# Mutating a nanobody against a glyoxalase

The target is a glyoxalase from an Actinomycetes bacterium.

Target sequence: MRLHHVNIAVHPDLLEAEMGFLAGCLGLSRLDPGPELAERARWYEFPDGSQVHLSRTTDPISTRPGHIALDVGDALDEIDQRLVAAGLSPQRQQGREPAVSLVSDPAGHLWELRAPD

Starting nanobody, numbered sequentially along the chain: QVQLVESGGGLVQAGGSLRLSCAASGSIAFIVEMGWYRQAPGKQREVVATSASPFNIHYADSVKGRFTISRDNDKNTVDLQMNNLKPEDTADYYCRANILTRDYIQGDYWGQGTQVTVSS

Predicted starting complex, target first:
């Protein structure tokens, strides 16, 4: 079995910022959901075919604990630079092997970005 | 262990101001969200203000324009500036944080609370 997708809830006012995080910082490809879903669906794909789907909520993020961890290959430094340029604050974990950065996305969800084991 | 410690509560006249502060300490890898909640006598605890990222700050409708939340990530603190206080703001105020510990366990932590009393 493998992960098909995760759904991430985002406040409507933060949707464009979250799309920029996925596409611009993480480099994910946006999927075409077809004409019936084009106005509502915001789907992104990793190189292995697993996906992130954005849904909308007005609920505070504090009701949705948890985080996503990504193996980012050798791109960790480049992704950290893109995150900083986007106004986010990645925190590189000192003394850790493999290298890890922790960051909150615009919607307030925690991401763990890690080099390969 | 993670600890949250609130300070800055007290008695104030209606129309006055207070600044609450909360400091998180202990085995912290990352603070995902910090915020303030309050509980008046006989009522359920309610959200006052939360800060999850530079882009994601929320206020309860009853405090918008009067209260301001701010975080200092270097000090692991969250402050609540409360202006134009009303008797309805009287409550115990609790700091809450969603924290990833150094053992990579993510969870909610609460302070013991600080009392705010607004007299008319």
């Amino acid at each position: 079995m493998r992960l098909h997708h995760v759904n991430i809830a985002v406040h409507p006012d933060l949707l464009e910022a979250e799309m920029g995080f996925l596409a611009g910082c993480l480099g994910l490809s946006r999927l075409d959901p077809g004409p019936e879903l084009a106005e509502r669906a915001r789907w992104y794909e990793f190189p292995d075919g697993s996906q992130v789907h954005l849904s909308r909520t007005t609920d505070p993020i504090s009701t949705r604990p948890g985080h996503i961890a990504l193996d980012v290959g050798d791109a960790l430094d480049e992704i950290d630079q893109r995150l900083v340029a986007a106004g986010l604050s990645p925190q590189r974990q000192q003394g850790r092997e493999p290298a890890v950065s922790l960051v909150s996305d615009p919607a307030g969800h925690l991401w763990e970005l890690r080099a390969p084991d | 262990q993670v600890q949250l410690v609130e300070s800055g509560g007290g008695l104030v006249q209606a129309g006055g101001s207070l600044r609450l502060s909360c400091a998180a300490s202990g085995s912290i890898a990352f603070i995902v969200e910090m915020g303030w909640y309050r509980q008046a006598p006989g009522k359920q605890r309610e959200v006052v203000a939360t800060s999850a990222s530079p882009f994601n700050i929320h206020y309860a409708d009853s405090v918008k324009g009067r209260f301001t939340i701010s975080r200092d990530n270097d000090k692991n603190t969250v402050d609540l500036q409360m202006n134009n206080l009303k008797p309805e703001d009287t409550a115990d105020y609790y700091c809450r944080a969603n924290i990833l510990t150094r053992d990579y366990i993510q969870g909610d932590y609460w302070g013991q609370g600080t009392q705010v009393t607004v007299s008319s």

All structures here are computed, and every binding outcome is a prediction drawn from their interfaces rather than a measurement.

1. In what direction, if any, would A29L/F30R move predicted binding? Downward, so the starting design remains the current lead. In the binder's CDR1, Ala29 only grazes the target, while Phe30 rests against target Gln91, Leu102, Val103, Ser104 and Leu110. A charged arginine probably suits this largely nonpolar patch poorly, but the mutant cannot be placed reliably, and Leu29 may share the blame.

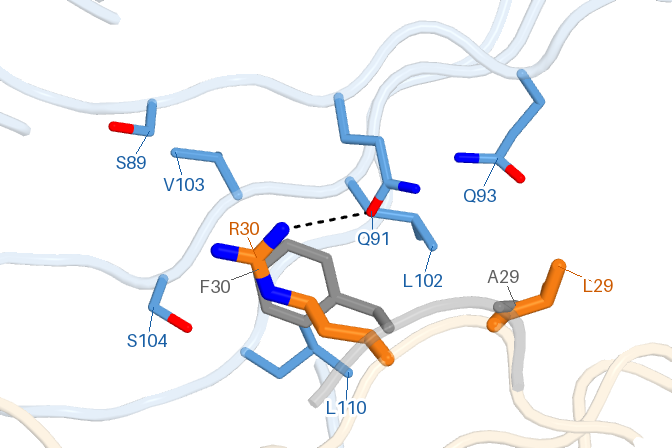
A29L/F30R near target Gln91, Leu102 and Leu110, with old side chains gray, new ones orange and target residues blue. Throughout, dashed lines are the polar contacts of just the one model drawn; the text follows the consensus of the predictions, so the two can differ.

2. True or false: Y104R makes the nanobody a weaker predicted binder. False; its modelled binding barely shifts, and the lead stands. Tyr104, in CDR3, lies against target Arg96 and Glu112. Arginine forms a salt bridge with Glu112 but brings positive charge near target Arg96 and Arg114, so attraction and repulsion may cancel.

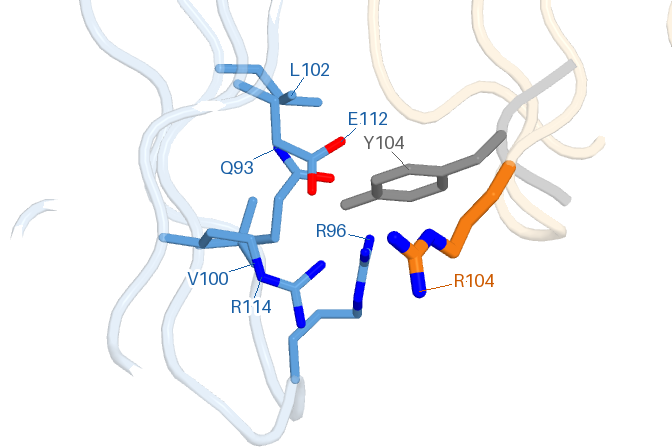
Y104R beside target Arg96, Glu112 and Arg114.

3. What would you expect A29I/L100E to do to binding strength, if anything? Probably weaken it, according to the prediction, so neither mutation is kept. Leu100 of CDR3 touches target Leu102 and Leu110, oily partners that offer a glutamate nothing in return for shedding water. That could explain the decline, though Ile29 also adds bulk and the mutant's position is uncertain.

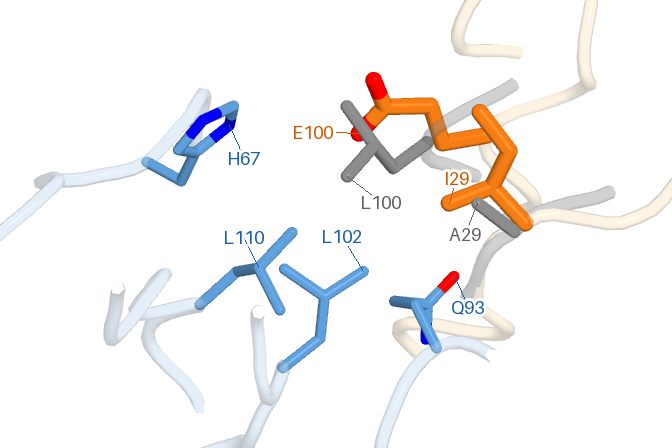
A29I/L100E with target Gln93, Leu102 and Leu110.

4. Which way is F30R/F55I predicted to shift affinity? Downward; affinity likely drops, and the lead is unchanged. The binder loses two aromatic rings: Phe30 from the patch around target Leu102, and CDR2's Phe55 from target Leu88 and Pro106. Poorer nonpolar packing is a plausible cause, but no dependable structure emerges to show it.

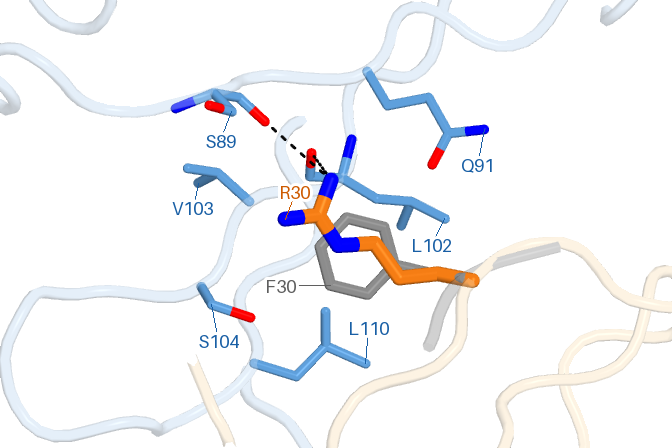
F30R among target Gln91, Leu102, Val103 and Leu110.

5. If we introduce F30L/N98K, should we expect the binder to improve? No, expect no meaningful change; the pair is set aside. Leu30 still reaches target Gln91, Leu102 and Val103, but not Ser104 or Leu110. In CDR3, Asn98 brushes target Pro65, whereas lysine finds no lasting partner. Binder Leu100 loses its packing, perhaps offset by gains such as a hydrogen bond from framework Asn73 to target Ser89.

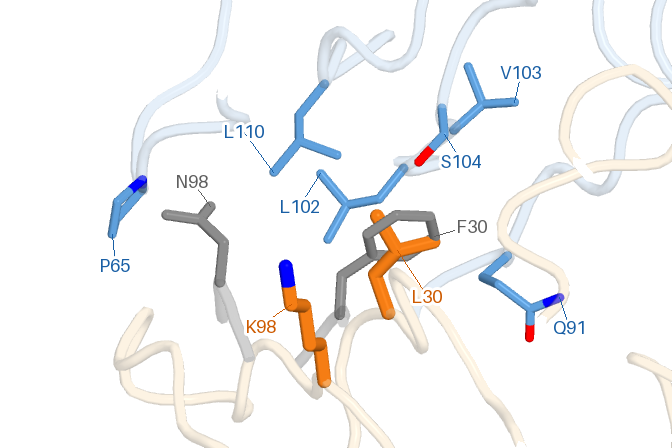
F30L/N98K with target Pro65, Gln91 and Leu102.

6. True or false: compared with the current lead, S53A changes predicted binding very little. True, and it is not carried forward. Ser53 in CDR2 hydrogen-bonds to the backbone of target Pro106, while alanine, lacking the hydroxyl, merely skims target Ser104 and Asp105. That bond appears to add little here.

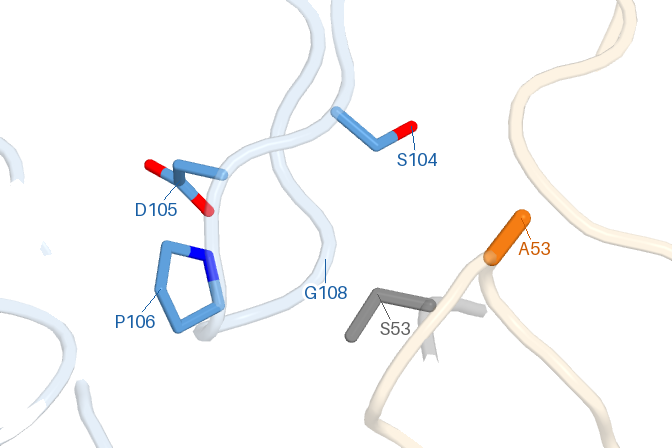
S53A beside target Ser104, Asp105 and Pro106.

7. In what direction, if any, would F30W/F55V move modelled binding? Downward, leaving the lead as it is. Tryptophan may be too large for Phe30's place against target Leu102 and Leu110, and valine too short to cover target Leu88 and Pro106 as Phe55 does. With both changed together and no trustworthy docked arrangement, either could be responsible.

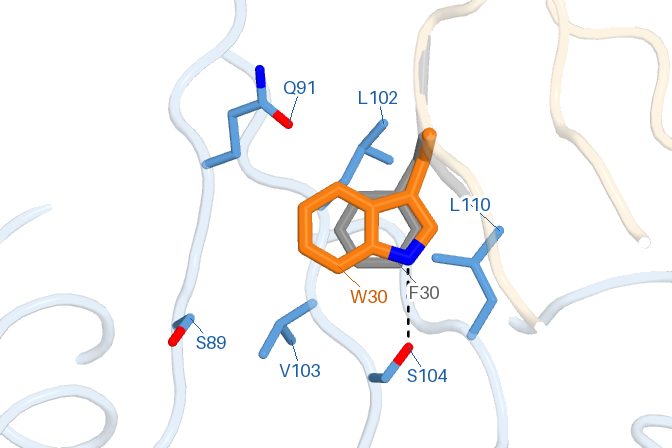
F30W near target Gln91, Leu102, Ser104 and Leu110.

8. True or false: N56L/Y104L weakens predicted binding. False; it hardly moves, and the lead stays. In the lead, CDR2's Asn56 touches target Leu14 and hydrogen-bonds to the Ala107 backbone, while binder Tyr104 meets target Arg96 and Glu112. Leucines could preserve some packing, though not a side-chain hydrogen bond, but the mutant's placement is too uncertain for contacts to explain the result.

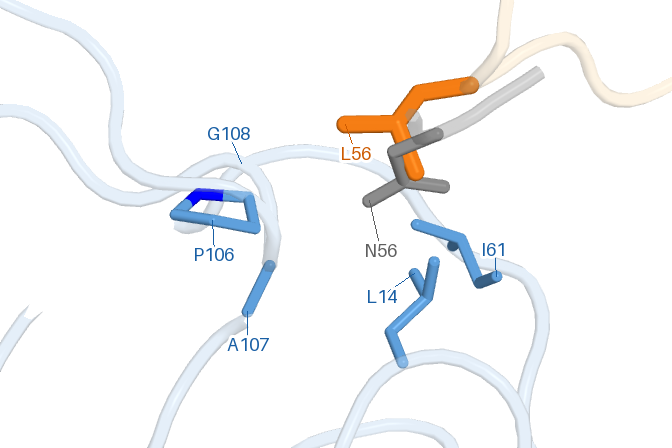
N56L with target Leu14, Ile61 and Ala107.

9. What would you expect F30Y to do to the strength of binding? Probably strengthen it, by a large predicted margin, and this design becomes the current lead. Tyr30 keeps all of phenylalanine's packing and adds hydrogen bonds to the backbone of target Ser89 and Ser104. The site seems to suit a ring that covers the nonpolar surface while offering a hydroxyl to the bordering backbone. Elsewhere, binder Phe55 gains contact with target Ala17, and binder Tyr104 trades target Arg96 for His67.

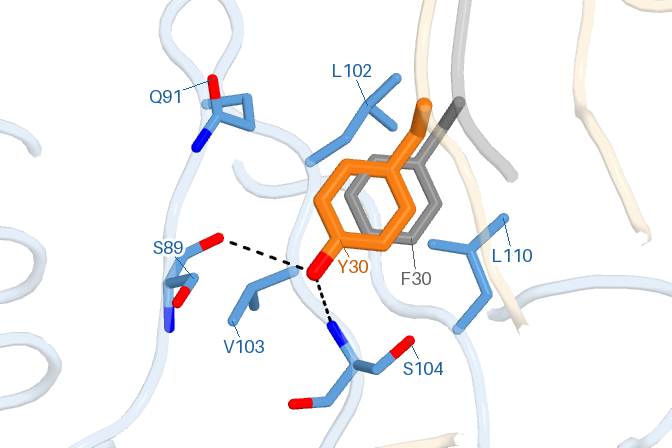
F30Y among target Ser89, Leu102, Ser104 and Leu110.

10. Which way is S53A/R102P predicted to shift affinity? Neither way; affinity is likely unchanged, so the lead carries F30Y alone. Ala53 settles against target Pro106, which serine only grazes in this lead. CDR3's Arg102 scarcely reaches target Gln93, so proline, with no stable contact, probably has little to lose. Binder Tyr30 gives up its bond to target Ser89 without evident net cost.

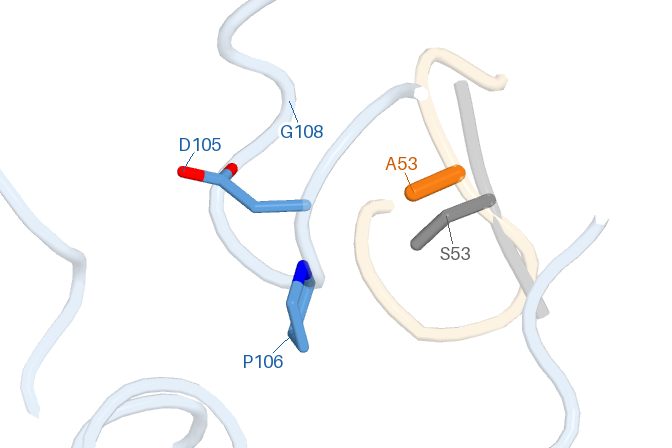
S53A near target Asp105, Pro106 and Gly108.

11. If we introduce F55Y/N56D, should we expect improvement? No, expect a steep decline; both mutations are dropped. Binder Phe55 sits against target Ala17, Leu88 and Pro106, while binder Asn56 touches target Leu14 and Ile61 and bonds to the Ala107 backbone. A hydroxyl and a negative charge may be unwelcome in such nonpolar surroundings, although the mutant yields no reliable complex to check.

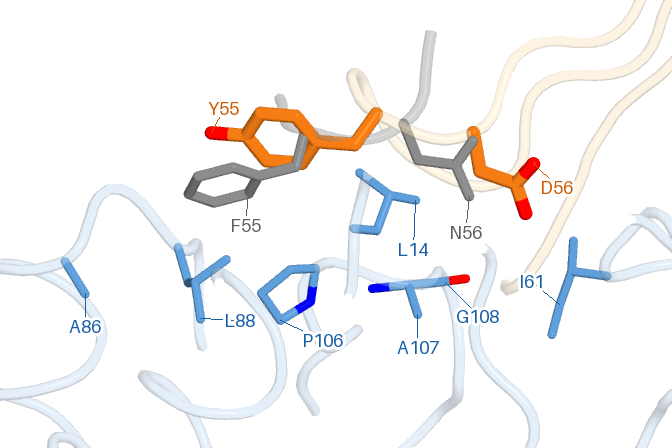
F55Y/N56D with target Leu14, Leu88, Pro106 and Ala107.

12. True or false: compared with the current lead, A29S/Y30F changes computed binding very little. False; it deteriorates sharply, and the lead holds. Returning to phenylalanine removes the hydroxyl that accompanies Tyr30's bonds to target Ser89 and Ser104, a likely cause given design 9. Binder Ala29 bonds through its backbone to target Gln93, and whether serine disturbs this is unclear because the binding geometry is unresolved.

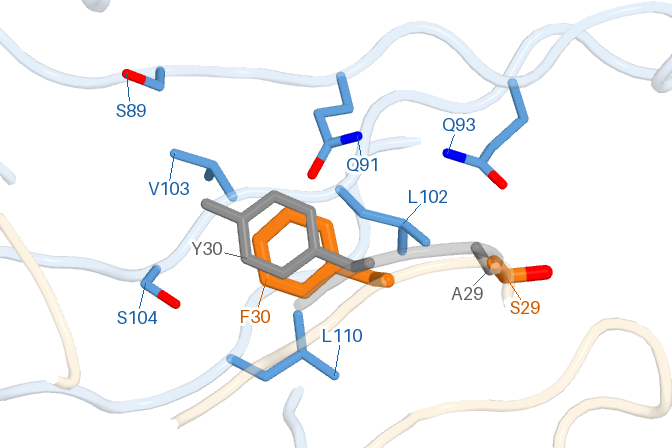
A29S/Y30F beside target Ser89, Gln93 and Ser104.

13. In what direction, if any, would N56A/Q106Y move predicted binding? Upward, and both mutations join F30Y in the lead. In CDR3, Tyr106 keeps glutamine's hydrogen bond to the target Gly66 backbone, adds one to target His67, and lays its ring against target Pro65, Gly66 and Leu110. Ala56 surrenders asparagine's bond to target Ala107 and makes only light contact. The ring's broader coverage may drive the gain, but neither mutation is tested alone.

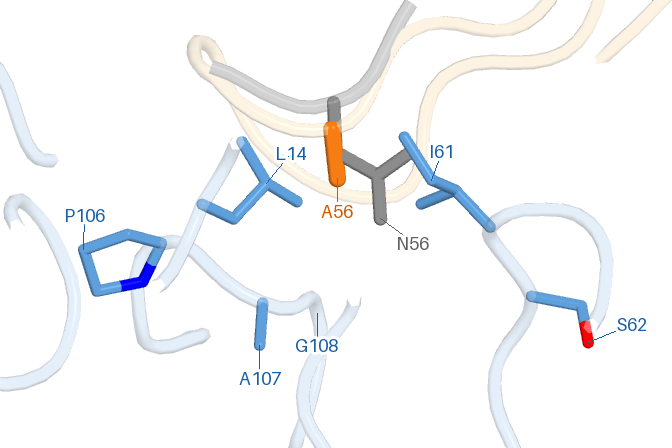
N56A near target Leu14, Ile61 and Ala107.

14. True or false: A52Y/N98I makes a weaker predicted binder. False, it is predicted to be stronger, and both mutations enter the lead. In CDR2, Ala52's backbone bond to target Ser104 gives way to a tyrosine that lies on target Ile61 and Ser62 and hydrogen-bonds to the Ile61 backbone. Ile98 presses against target Thr63, which asparagine hardly reaches, and binder Glu33 and Asp74 gain bonds to target Thr63 and Gln91, respectively. Together the new side chains seem to fit this target loop more closely.

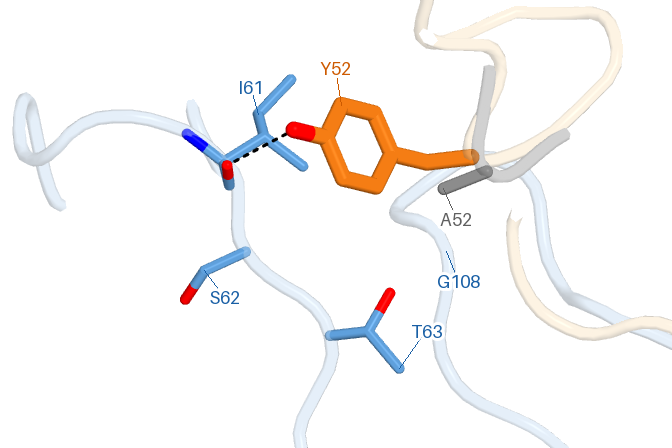
A52Y beside target Ile61, Ser62 and Thr63.

15. What would you expect Y104D/I105E to do to binding strength, if anything? Probably nothing, the prediction says, so the lead is retained. Binder Tyr104 now contacts target His67 and hydrogen-bonds to target Arg96 and Glu112, whereas aspartate just brushes His67. Binder position 105 has no consistent partner either way. Tyr104's contacts may be dispensable, or offset by a regained bond from binder Tyr30 to target Ser89.

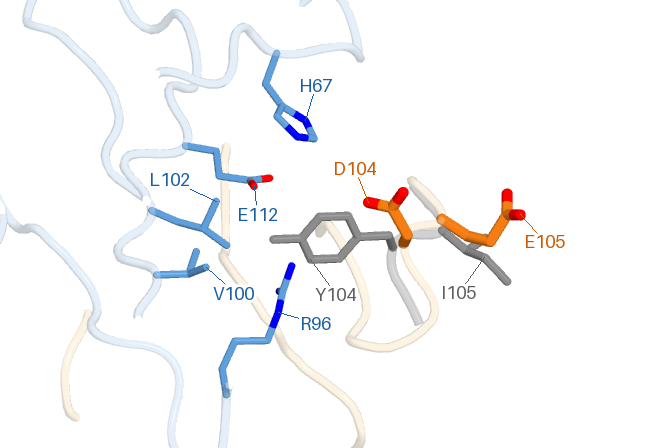
Y104D/I105E with target His67, Arg96 and Glu112.

16. Which way is Y52H/R102N predicted to shift affinity? Downward; affinity likely drops a long way, and the pair is discarded. His52 still touches target Ile61 and bonds to target Thr63, but loses tyrosine's Ile61 backbone bond and Ser62 contact. Binder Asp74 and Tyr104 also lose bonds, to target Gln91 and Glu112. Since binder position 102 is peripheral before and after, histidine's shorter reach is the likelier cause, though unproven.

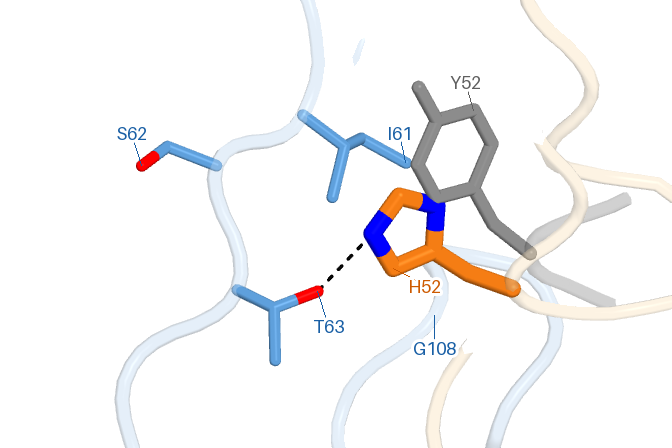
Y52H near target Ile61, Ser62 and Thr63.

17. If we introduce A29G/S53N, should we expect the binder to improve? No, expect a large decline; neither mutation is kept. Gly29 preserves the backbone bond to target Gln93 but may loosen CDR1. Asn53 exchanges serine's hold on target Pro106 for bonds to target Ser104 and the Asp105 backbone, while binder Glu33 and Pro54 lose contact with target Thr63 and Leu88. Because alanine is tolerated at position 53 in earlier designs, asparagine's bulk may matter more than the missing hydroxyl.

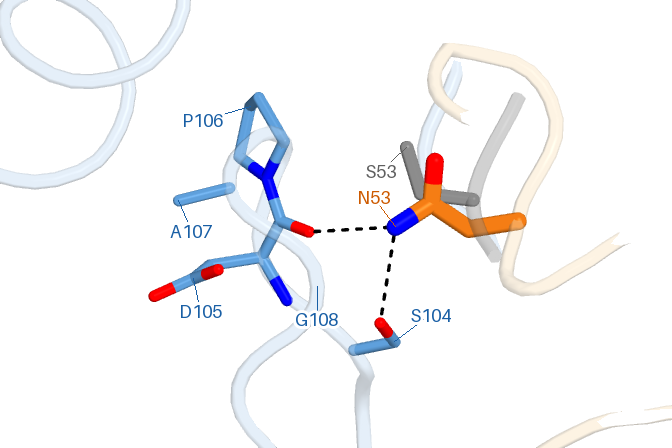
S53N among target Ser104, Asp105 and Pro106.

The best design overall is design 14, carrying F30Y/A52Y/N56A/N98I/Q106Y. Its interface is modelled with confidence, and it is predicted to bind far better than the start.

Final sequence: QVQLVESGGGLVQAGGSLRLSCAASGSIAYIVEMGWYRQAPGKQREVVATSYSPFAIHYADSVKGRFTISRDNDKNTVDLQMNNLKPEDTADYYCRAIILTRDYIYGDYWGQGTQVTVSS

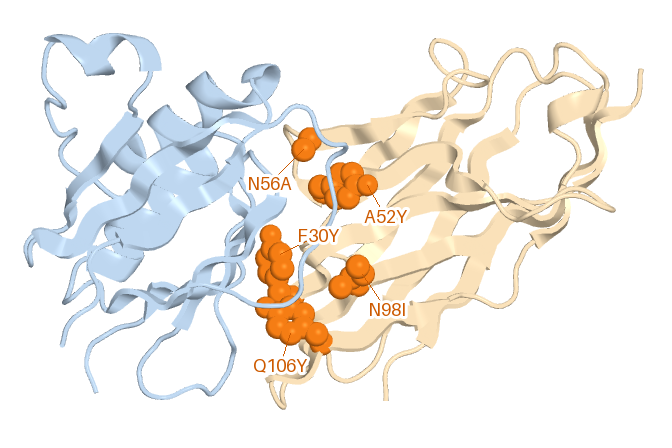
The whole final complex, with the target pale blue, the binder pale orange and the side chains of F30Y/A52Y/N56A/N98I/Q106Y as orange spheres.

What does this target want from a binder? The predictions favor tyrosines that both cover its surface and hydrogen-bond to its backbone. The clearest case is binder Tyr30, on the target strands bearing Leu102, Ser104 and Leu110. Binder Tyr52 with nonpolar Ile98 covers the target loop from Ile61 to Thr63, and binder Tyr106, introduced with the small Ala56, covers target Pro65 to His67; these mutations are supported only as pairs.

The predictions also favor keeping the binder's Phe55 against target Leu88 and Pro106, and a small residue at binder position 53, while position 104 tolerates varied chemistry. Judging from paired mutations, the binder changes to avoid are arginine or tryptophan at 30, negative charge at 56 or 100, histidine at 52, asparagine at 53, and replacements for Ala29 or Phe55.